Researcher: An arginine flanked by acidic residues on a helix marks this site on a bacterial putative pterin-4-alpha-carbinolamine dehydratase.

The target sequence is: MPRLDEQRIAELLAGLEGWQRQGDAIVKEFRCGDFSGSVRFVARVAEVADQLNHHPDVEISWDRVRLSLTTHSQGGLTERDFELARRIDELAAE

The starting nanobody is: EVQLVESGGGVVQPGRSLRLSCAASGFLLYYFKMHWVRQAPGKGLEWIGNISSFGRTKYNPSLKSLVTISRDDSTNTLYLQMNSLRAEDTAIYYCARFNANKGYFDYWGKGTLVTVSS

Modelled complex:
């Protein structure tokens, strides 16, 4: 997938709730209730990431999970990052 | 250029059903929450319901049994099915795109008029 230009990034962000641009990545924090909730959420994210063969950077801080998405091989954002974000949001809404 | 074009309106008899379409161009419905809203003559806007980017629907409780929202990603078209139409369903029907990042509706169609009359 090719690296996205700024106009396309802005349009794809318009479809996402709570994801914010941070440099060459998009980031979102999820509240998971407790530490076990955070670990379970990350396990579900891992399943989706493996299916897509595209993986986030993950930080767990007790009941919070911060996900950062970027396409390292392209040095920026691609459509793969936005598809992963959409799938993560679907997961979180279950 | 983002455009939303509603169609399928017209004059219908009470008790009948009608399906409205909203053809989207300039973006993919796949990525967006989409809403149907209507405005009866002399009234304010009334929210009908929405469909999320992943296909989950929510409806105005007063209309829930009478309407169904769906979409077809292959034709980039949003639908509103309305059943058991009543005179009070006479309105201009709009589709609207929700900007989830900013928290407001950023694009609206021009609307399609539905008149329920015997």
């Amino acid at each position: 997938m090719p690296r996205l230009d700024e106009q396309r990034i802005a349009e794809l962000l318009a479809g996402l709730e709570g994801w914010q641009r941070q440099g060459d990545a998009i980031v979102k924090e999820f509240r998971c209730g407790d530490f076990s909730g955070s670990v379970r959420f990350v396990a579900r994210v891992a399943e989706v990431a493996d299916q897509l063969n595209h993986h986030p950077d993950v930080e767990i801080s007790w009941d919070r999970v911060r996900l950062s998405l970027t396409t390292h091989s392209q040095g920026g954002l691609t459509e793969r990052d936005f598809e992963l974000a959409r799938r993560i949001d679907e997961l979180a809404a279950e | 250029e983002v455009q939303l074009v509603e169609s399928g309106g017209g004059v219908v008899q009470p008790g009948r059903s009608l399906r409205l379409s909203c053809a989207a161009s300039g973006f993919l419905l796949y990525y967006f929450k989409m809403h149907w809203v209507r405005q009866a003559p002399g009234k304010g806007l009334e929210w009908i319901g929405n469909i999320s980017s992943f296909g989950r629907t929510k409806y105005n409780p007063s209309l829930k049994s009478l309407v169904t929202i769906s979409r077809d990603d292959s034709t980039n078209t949003l639908y509103l099915q309305m059943n058991s139409l009543r005179a009070e369903d006479t309105a201009i029907y709009y589709c609207a795109r929700f900007n989830a990042n900013k928290g407001y509706f950023d694009y609206w169609g021009k609307g399609t008029l539905v008149t329920v009359s015997s």

How do they meet?

Modeller: All structures and binding changes here are computed, not measured. Numbering runs sequentially along each chain, with no antibody scheme. That arginine, target Arg86, and its neighbour Glu83 hydrogen-bond and pack with binder Tyr30 in CDR1. From CDR2, Phe54 rests on target Glu90, while CDR3 lies where another target helix runs into a loop. Each trial modifies the reference, the best design so far, and is compared with it.

Researcher: Is F32V affinity-enhancing, affinity-reducing or affinity-neutral?

Modeller: Affinity-reducing, in the prediction. Binder Phe32 in CDR1 lies against target Ala14 and Gly15. The variant has no reliable pose, but valine may be too short to reach such small residues.

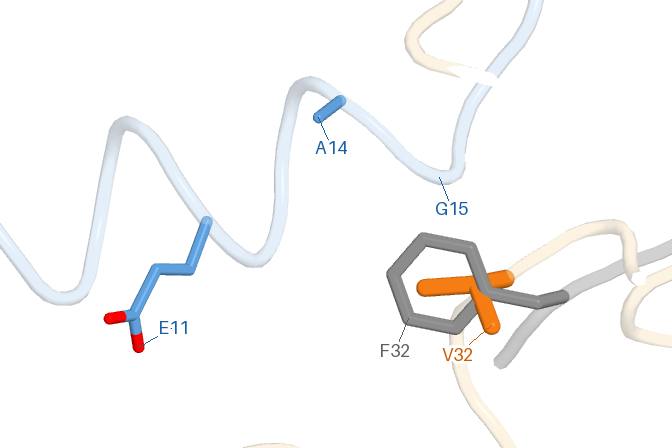
F32V beside target Glu11, Ala14 and Gly15, with the old side chain gray, the new one orange and target residues blue. In every panel, a dashed line is a polar contact in that particular model; the text counts only contacts that most of the models share.

Researcher: I only have budget for improved binding. Does Y30R+R97V+F98K qualify?

Modeller: It doesn't; predicted binding goes down. In the reference, Tyr30 engages target Glu83 and Arg86, CDR3's Arg97 forms a salt bridge with target Glu11, and Phe98 grazes target Ala14. The new contacts are uncertain, and no single substitution can be blamed.

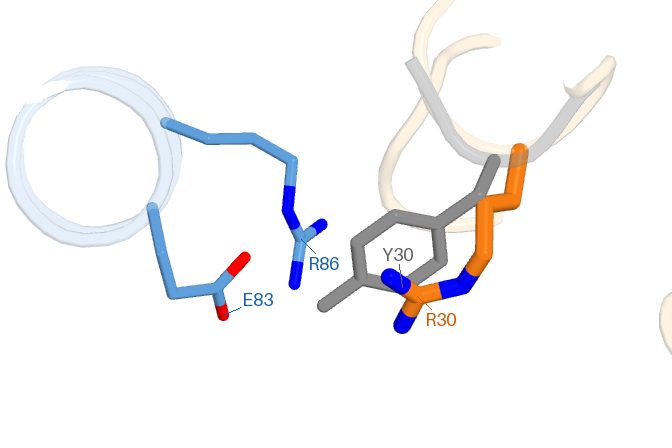
Y30R near target Glu83 and Arg86, with the variant laid onto the reference pose.

Researcher: Does Y31T leave binding intact?

Modeller: No, it is predicted to impair binding. Binder Tyr31 in CDR1 packs against target Leu12. Threonine cannot be placed with confidence, but probably covers that hydrophobic side chain less well than a ring.

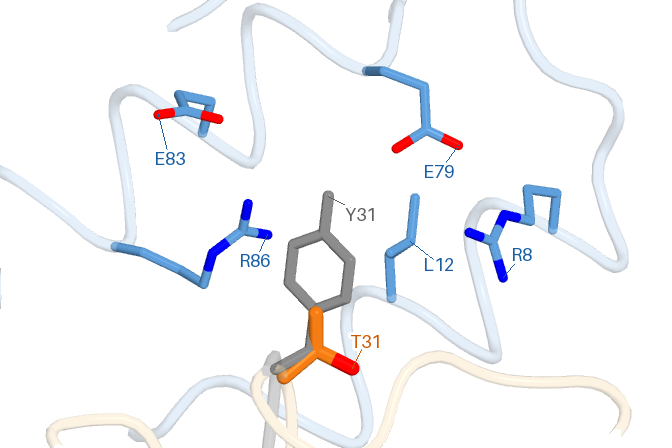
Y31T among target Arg8, Leu12, Glu79, Glu83 and Arg86.

Researcher: How would you categorise F32Y?

Modeller: As affinity-reducing in the model. Tyrosine adds a hydroxyl to the ring lying on target Ala14 and Gly15. Burying that group without a partner could be costly, though no dependable pose shows this.

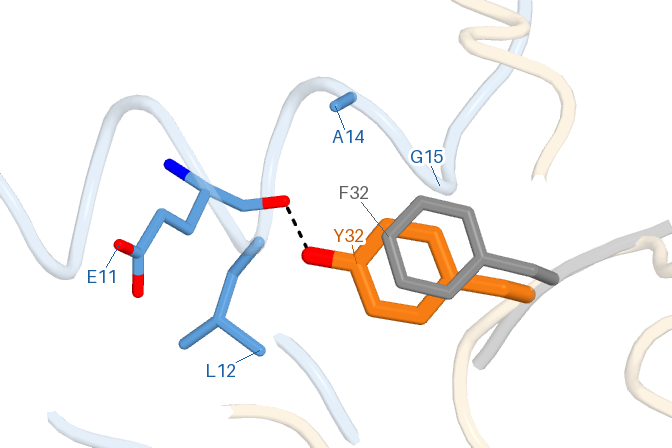
F32Y beside target Glu11, Leu12, Ala14 and Gly15.

Researcher: Does N101Q qualify for my budget?

Modeller: It qualifies; predicted binding goes up, and this becomes the reference. Binder Asn101 in CDR3 pairs backbone to backbone with target Leu16 and hydrogen-bonds to the backbone of target Trp19. Gln101 hydrogen-bonds to the target backbone at Leu13, Leu16 and Trp19, keeping the packing against Leu13 and Ala14. Its extra methylene plausibly brings the amide within better reach. Elsewhere, binder Tyr31 gains packing with target Phe82, binder Phe54 with target Asp89, and binder Lys33 forms a salt bridge with target Glu17.

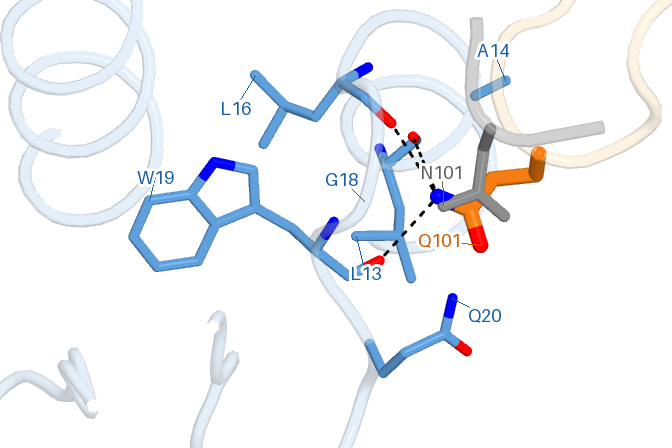
N101Q among target Leu13, Ala14, Leu16 and Trp19.

Researcher: On this reference, does F32Y leave binding intact?

Modeller: No, modelled binding suffers again. Binder Phe32 now rests on target Glu11 as well as Ala14 and Gly15. Tyrosine's placement is unresolved, but the repeat suggests that the hydroxyl suits neither background.

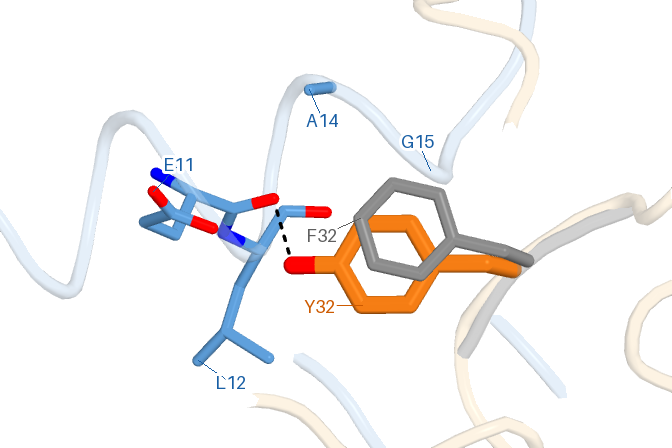
F32Y near target Glu11, Leu12, Ala14 and Gly15.

Researcher: Which category fits F27N+S53Y+Q101L?

Modeller: Affinity-reducing, by prediction. Binder Phe27 only brushes target Glu11, while Ser53 in CDR2 packs against target Arg86 and hydrogen-bonds to it through the binder backbone. Leucine lacks the amide that binder Gln101 offers the target backbone. That could matter, but the pose is uncertain and the substitutions act together.

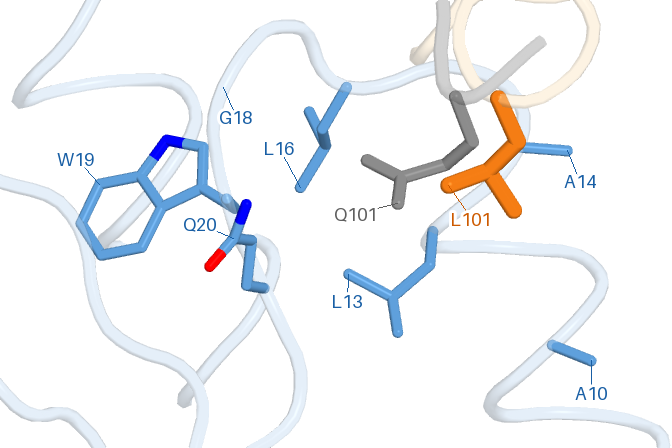
Q101L among target Leu13, Ala14, Leu16 and Trp19.

Researcher: Is L28E+Y30R+R97H worth paying for?

Modeller: No; predicted binding falls sharply. Binder Leu28 hardly reaches target Arg8, so replacing Tyr30 or Arg97 seems more consequential. Without a trustworthy pose, I can only infer that arginine might repel target Arg86, and that mostly neutral histidine would pair poorly with target Glu11.

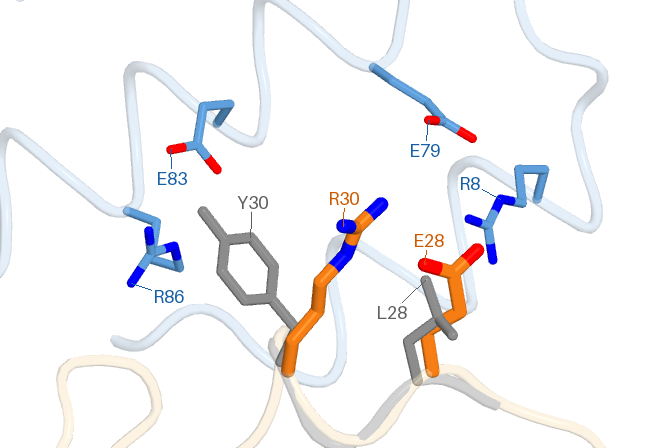
Y30R and L28E near target Arg8, Glu79, Glu83 and Arg86, with the variant laid onto the reference pose.

Researcher: Does binding survive Q101S?

Modeller: No, it is expected to weaken greatly. The new contacts are undetermined, but serine is probably too short to span the target backbone at Leu13, Leu16 and Trp19 as glutamine does.

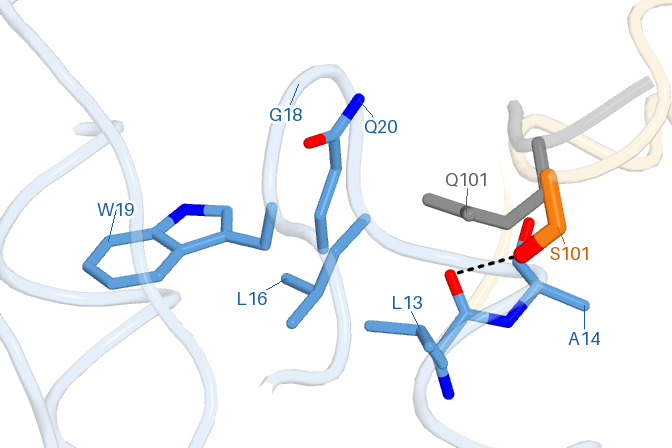
Q101S beside target Leu13, Ala14, Leu16 and Trp19.

Researcher: Categorise G26D+Y30F+F54M.

Modeller: Strongly affinity-reducing, as modelled. Binder Gly26 skims target Glu11, Tyr30 hydrogen-bonds to target Glu83 and Arg86, and Phe54 covers target Asp89, Glu90 and Ala93. A new acid near a glutamate, a missing hydroxyl or a missing ring could each hurt; no clear pose emerges to distinguish them.

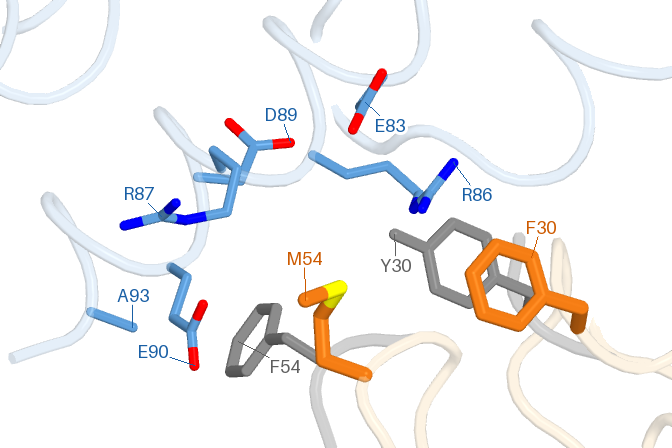
F54M and Y30F along target Glu83, Arg86, Asp89, Glu90 and Ala93.

Researcher: Does Y30W leave binding intact?

Modeller: No, predicted binding is badly impaired. Tryptophan has no settled placement, but its larger ring and different hydrogen-bonding geometry presumably cannot reproduce tyrosine's fit against target Glu83 and Arg86.

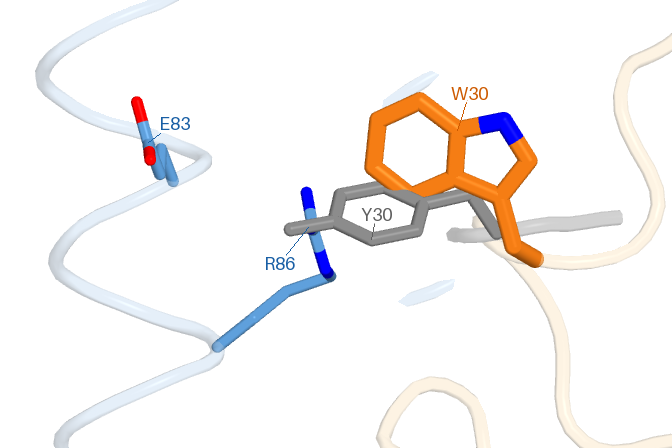
Y30W beside target Glu83 and Arg86.

Researcher: Where does L28N fall?

Modeller: About affinity-neutral in the prediction, so the reference stays. Binder Leu28 in CDR1 has only a glancing contact with target Arg8, and asparagine has no persistent one, suggesting a peripheral position. A like-charge approach between binder Arg71 and target Arg86 also disappears, without evident benefit.

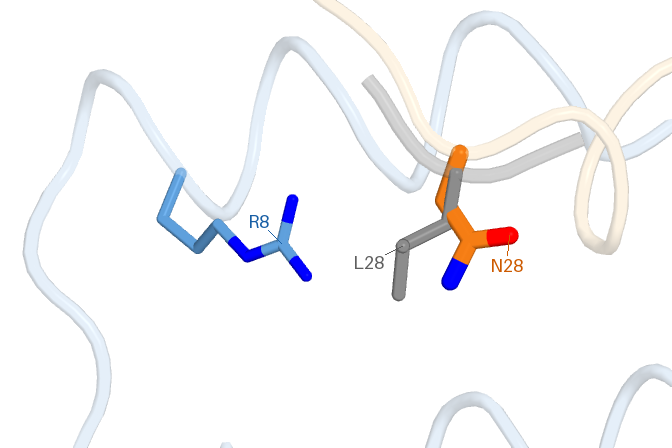
L28N near target Arg8.

Researcher: Does L28Q+F54N+R97K earn a place in my budget?

Modeller: It doesn't; computed binding drops steeply. Beyond the marginal Leu28, the binder gives up Phe54's ring against target Asp89, Glu90 and Ala93, and changes target Glu11's salt-bridge partner to lysine. Since lysine keeps the charge, lost packing is a plausible cause, but it is not isolated and the pose is unreliable.

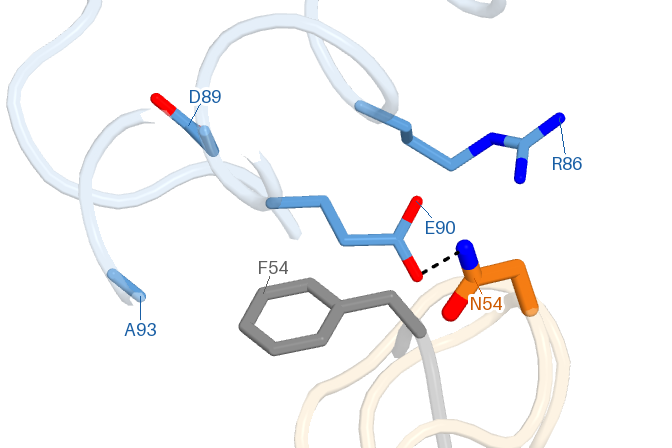
F54N beside target Arg86, Asp89, Glu90 and Ala93.

Researcher: Is binding preserved with F32R+S53W+Q101I?

Modeller: No, the predicted loss is large. Charge replaces the ring over target Ala14 and Gly15, bulk replaces serine beside target Arg86, and the amide facing the target loop is gone. Any of these might contribute; the resulting arrangement is unclear.

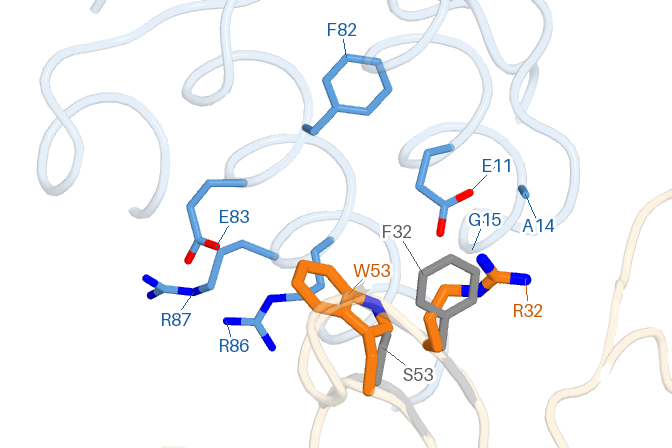
S53W and F32R near target Glu11, Ala14, Gly15 and Arg86, with the variant laid onto the reference pose.

Researcher: What category does Q101M belong in?

Modeller: Strongly affinity-reducing, according to the model. Methionine roughly matches glutamine's length but cannot donate side-chain hydrogen bonds to target Leu13, Leu16 or Trp19. Its pose is doubtful, yet alongside serine and asparagine it suggests that both reach and an amide matter.

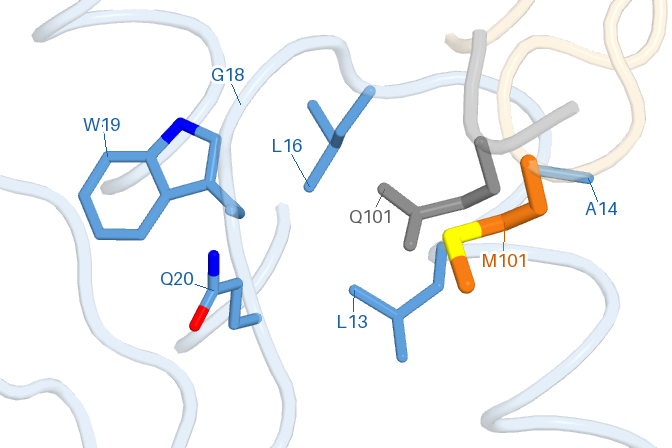
Q101M among target Leu13, Ala14, Leu16 and Trp19.

Researcher: Would G26Y+L28S+Y31W qualify for funding?

Modeller: It qualifies; predicted binding rises greatly, and all three substitutions enter the reference. Binder Trp31 keeps tyrosine's packing with target Leu12 and Phe82 and extends it to Glu83. Binder Tyr26 and Ser28 make no lasting contact, where their predecessors graze target Glu11 and Arg8. The broader ring may explain the gain, but no trial isolates it. Binder Arg71 also no longer sits close to target Arg86, while binder Ala100 and Gln101 lose packing with target Leu16 and Ala14, respectively.

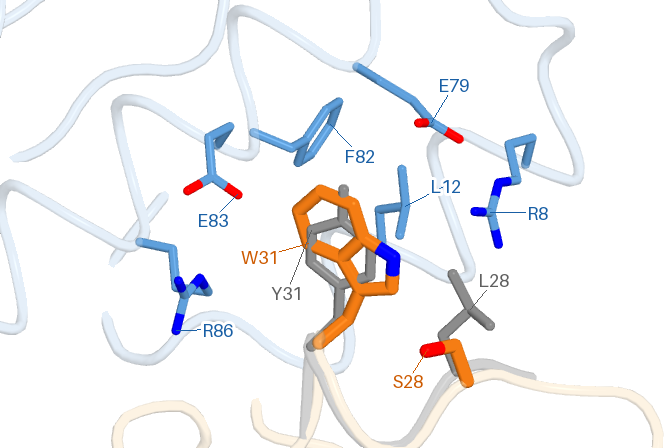
Y31W and L28S near target Arg8, Leu12, Phe82, Glu83 and Arg86.

Researcher: Does F105L leave binding intact?

Modeller: Yes, and it improves predicted binding, giving a new reference. Neither side chain at this CDR3 position steadily touches the target, so direct contacts don't explain it. Binder Trp31 gains packing with target Arg86, and the packing of binder Ala100 and Gln101 returns, although binder Arg97 loses its salt bridge to target Glu11. The loop may settle differently.

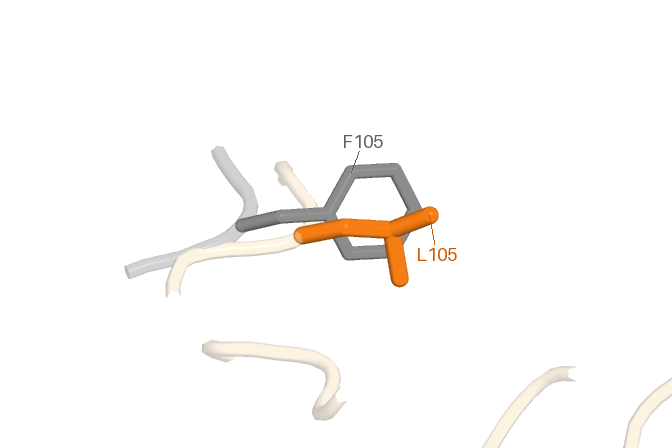
F105L, with no target residue close enough to be drawn.

Researcher: Which design is best overall?

Modeller: The one carrying G26Y+L28S+Y31W+N101Q+F105L, which has a confidently modelled interface and is predicted to bind far better than the start.

Its sequence is: EVQLVESGGGVVQPGRSLRLSCAASYFSLYWFKMHWVRQAPGKGLEWIGNISSFGRTKYNPSLKSLVTISRDDSTNTLYLQMNSLRAEDTAIYYCARFNAQKGYLDYWGKGTLVTVSS

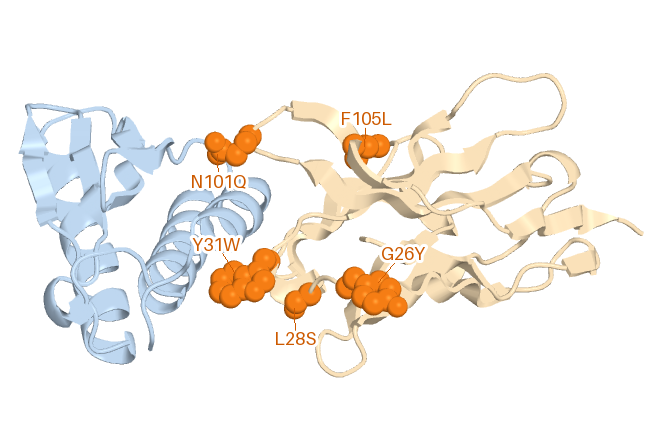
The whole final complex, with the target pale blue, the binder pale orange and side chains that differ from the start as orange spheres.

Researcher: What does this target want from a binder?

Modeller: The predictions favor a specific aromatic row in CDR1: Tyr30 to pack and hydrogen-bond with target Glu83 and Arg86, a broad ring at 31 over target Leu12 and Phe82, and Phe32 against target Ala14 and Gly15. In CDR3 they favor Gln101, whose amide reaches exposed target backbone, and Leu105, probably acting indirectly. Keeping a small Ser53 beside target Arg86 and Phe54 along that helix looks prudent, though the evidence comes from combined substitutions. The salt bridge to target Glu11 appears dispensable in the final design, but every trial replacing binder Arg97 fares worse.

On the binder, the predictions argue against tryptophan at 30, threonine at 31, valine or tyrosine at 32, and short or hydrophobic side chains at 101.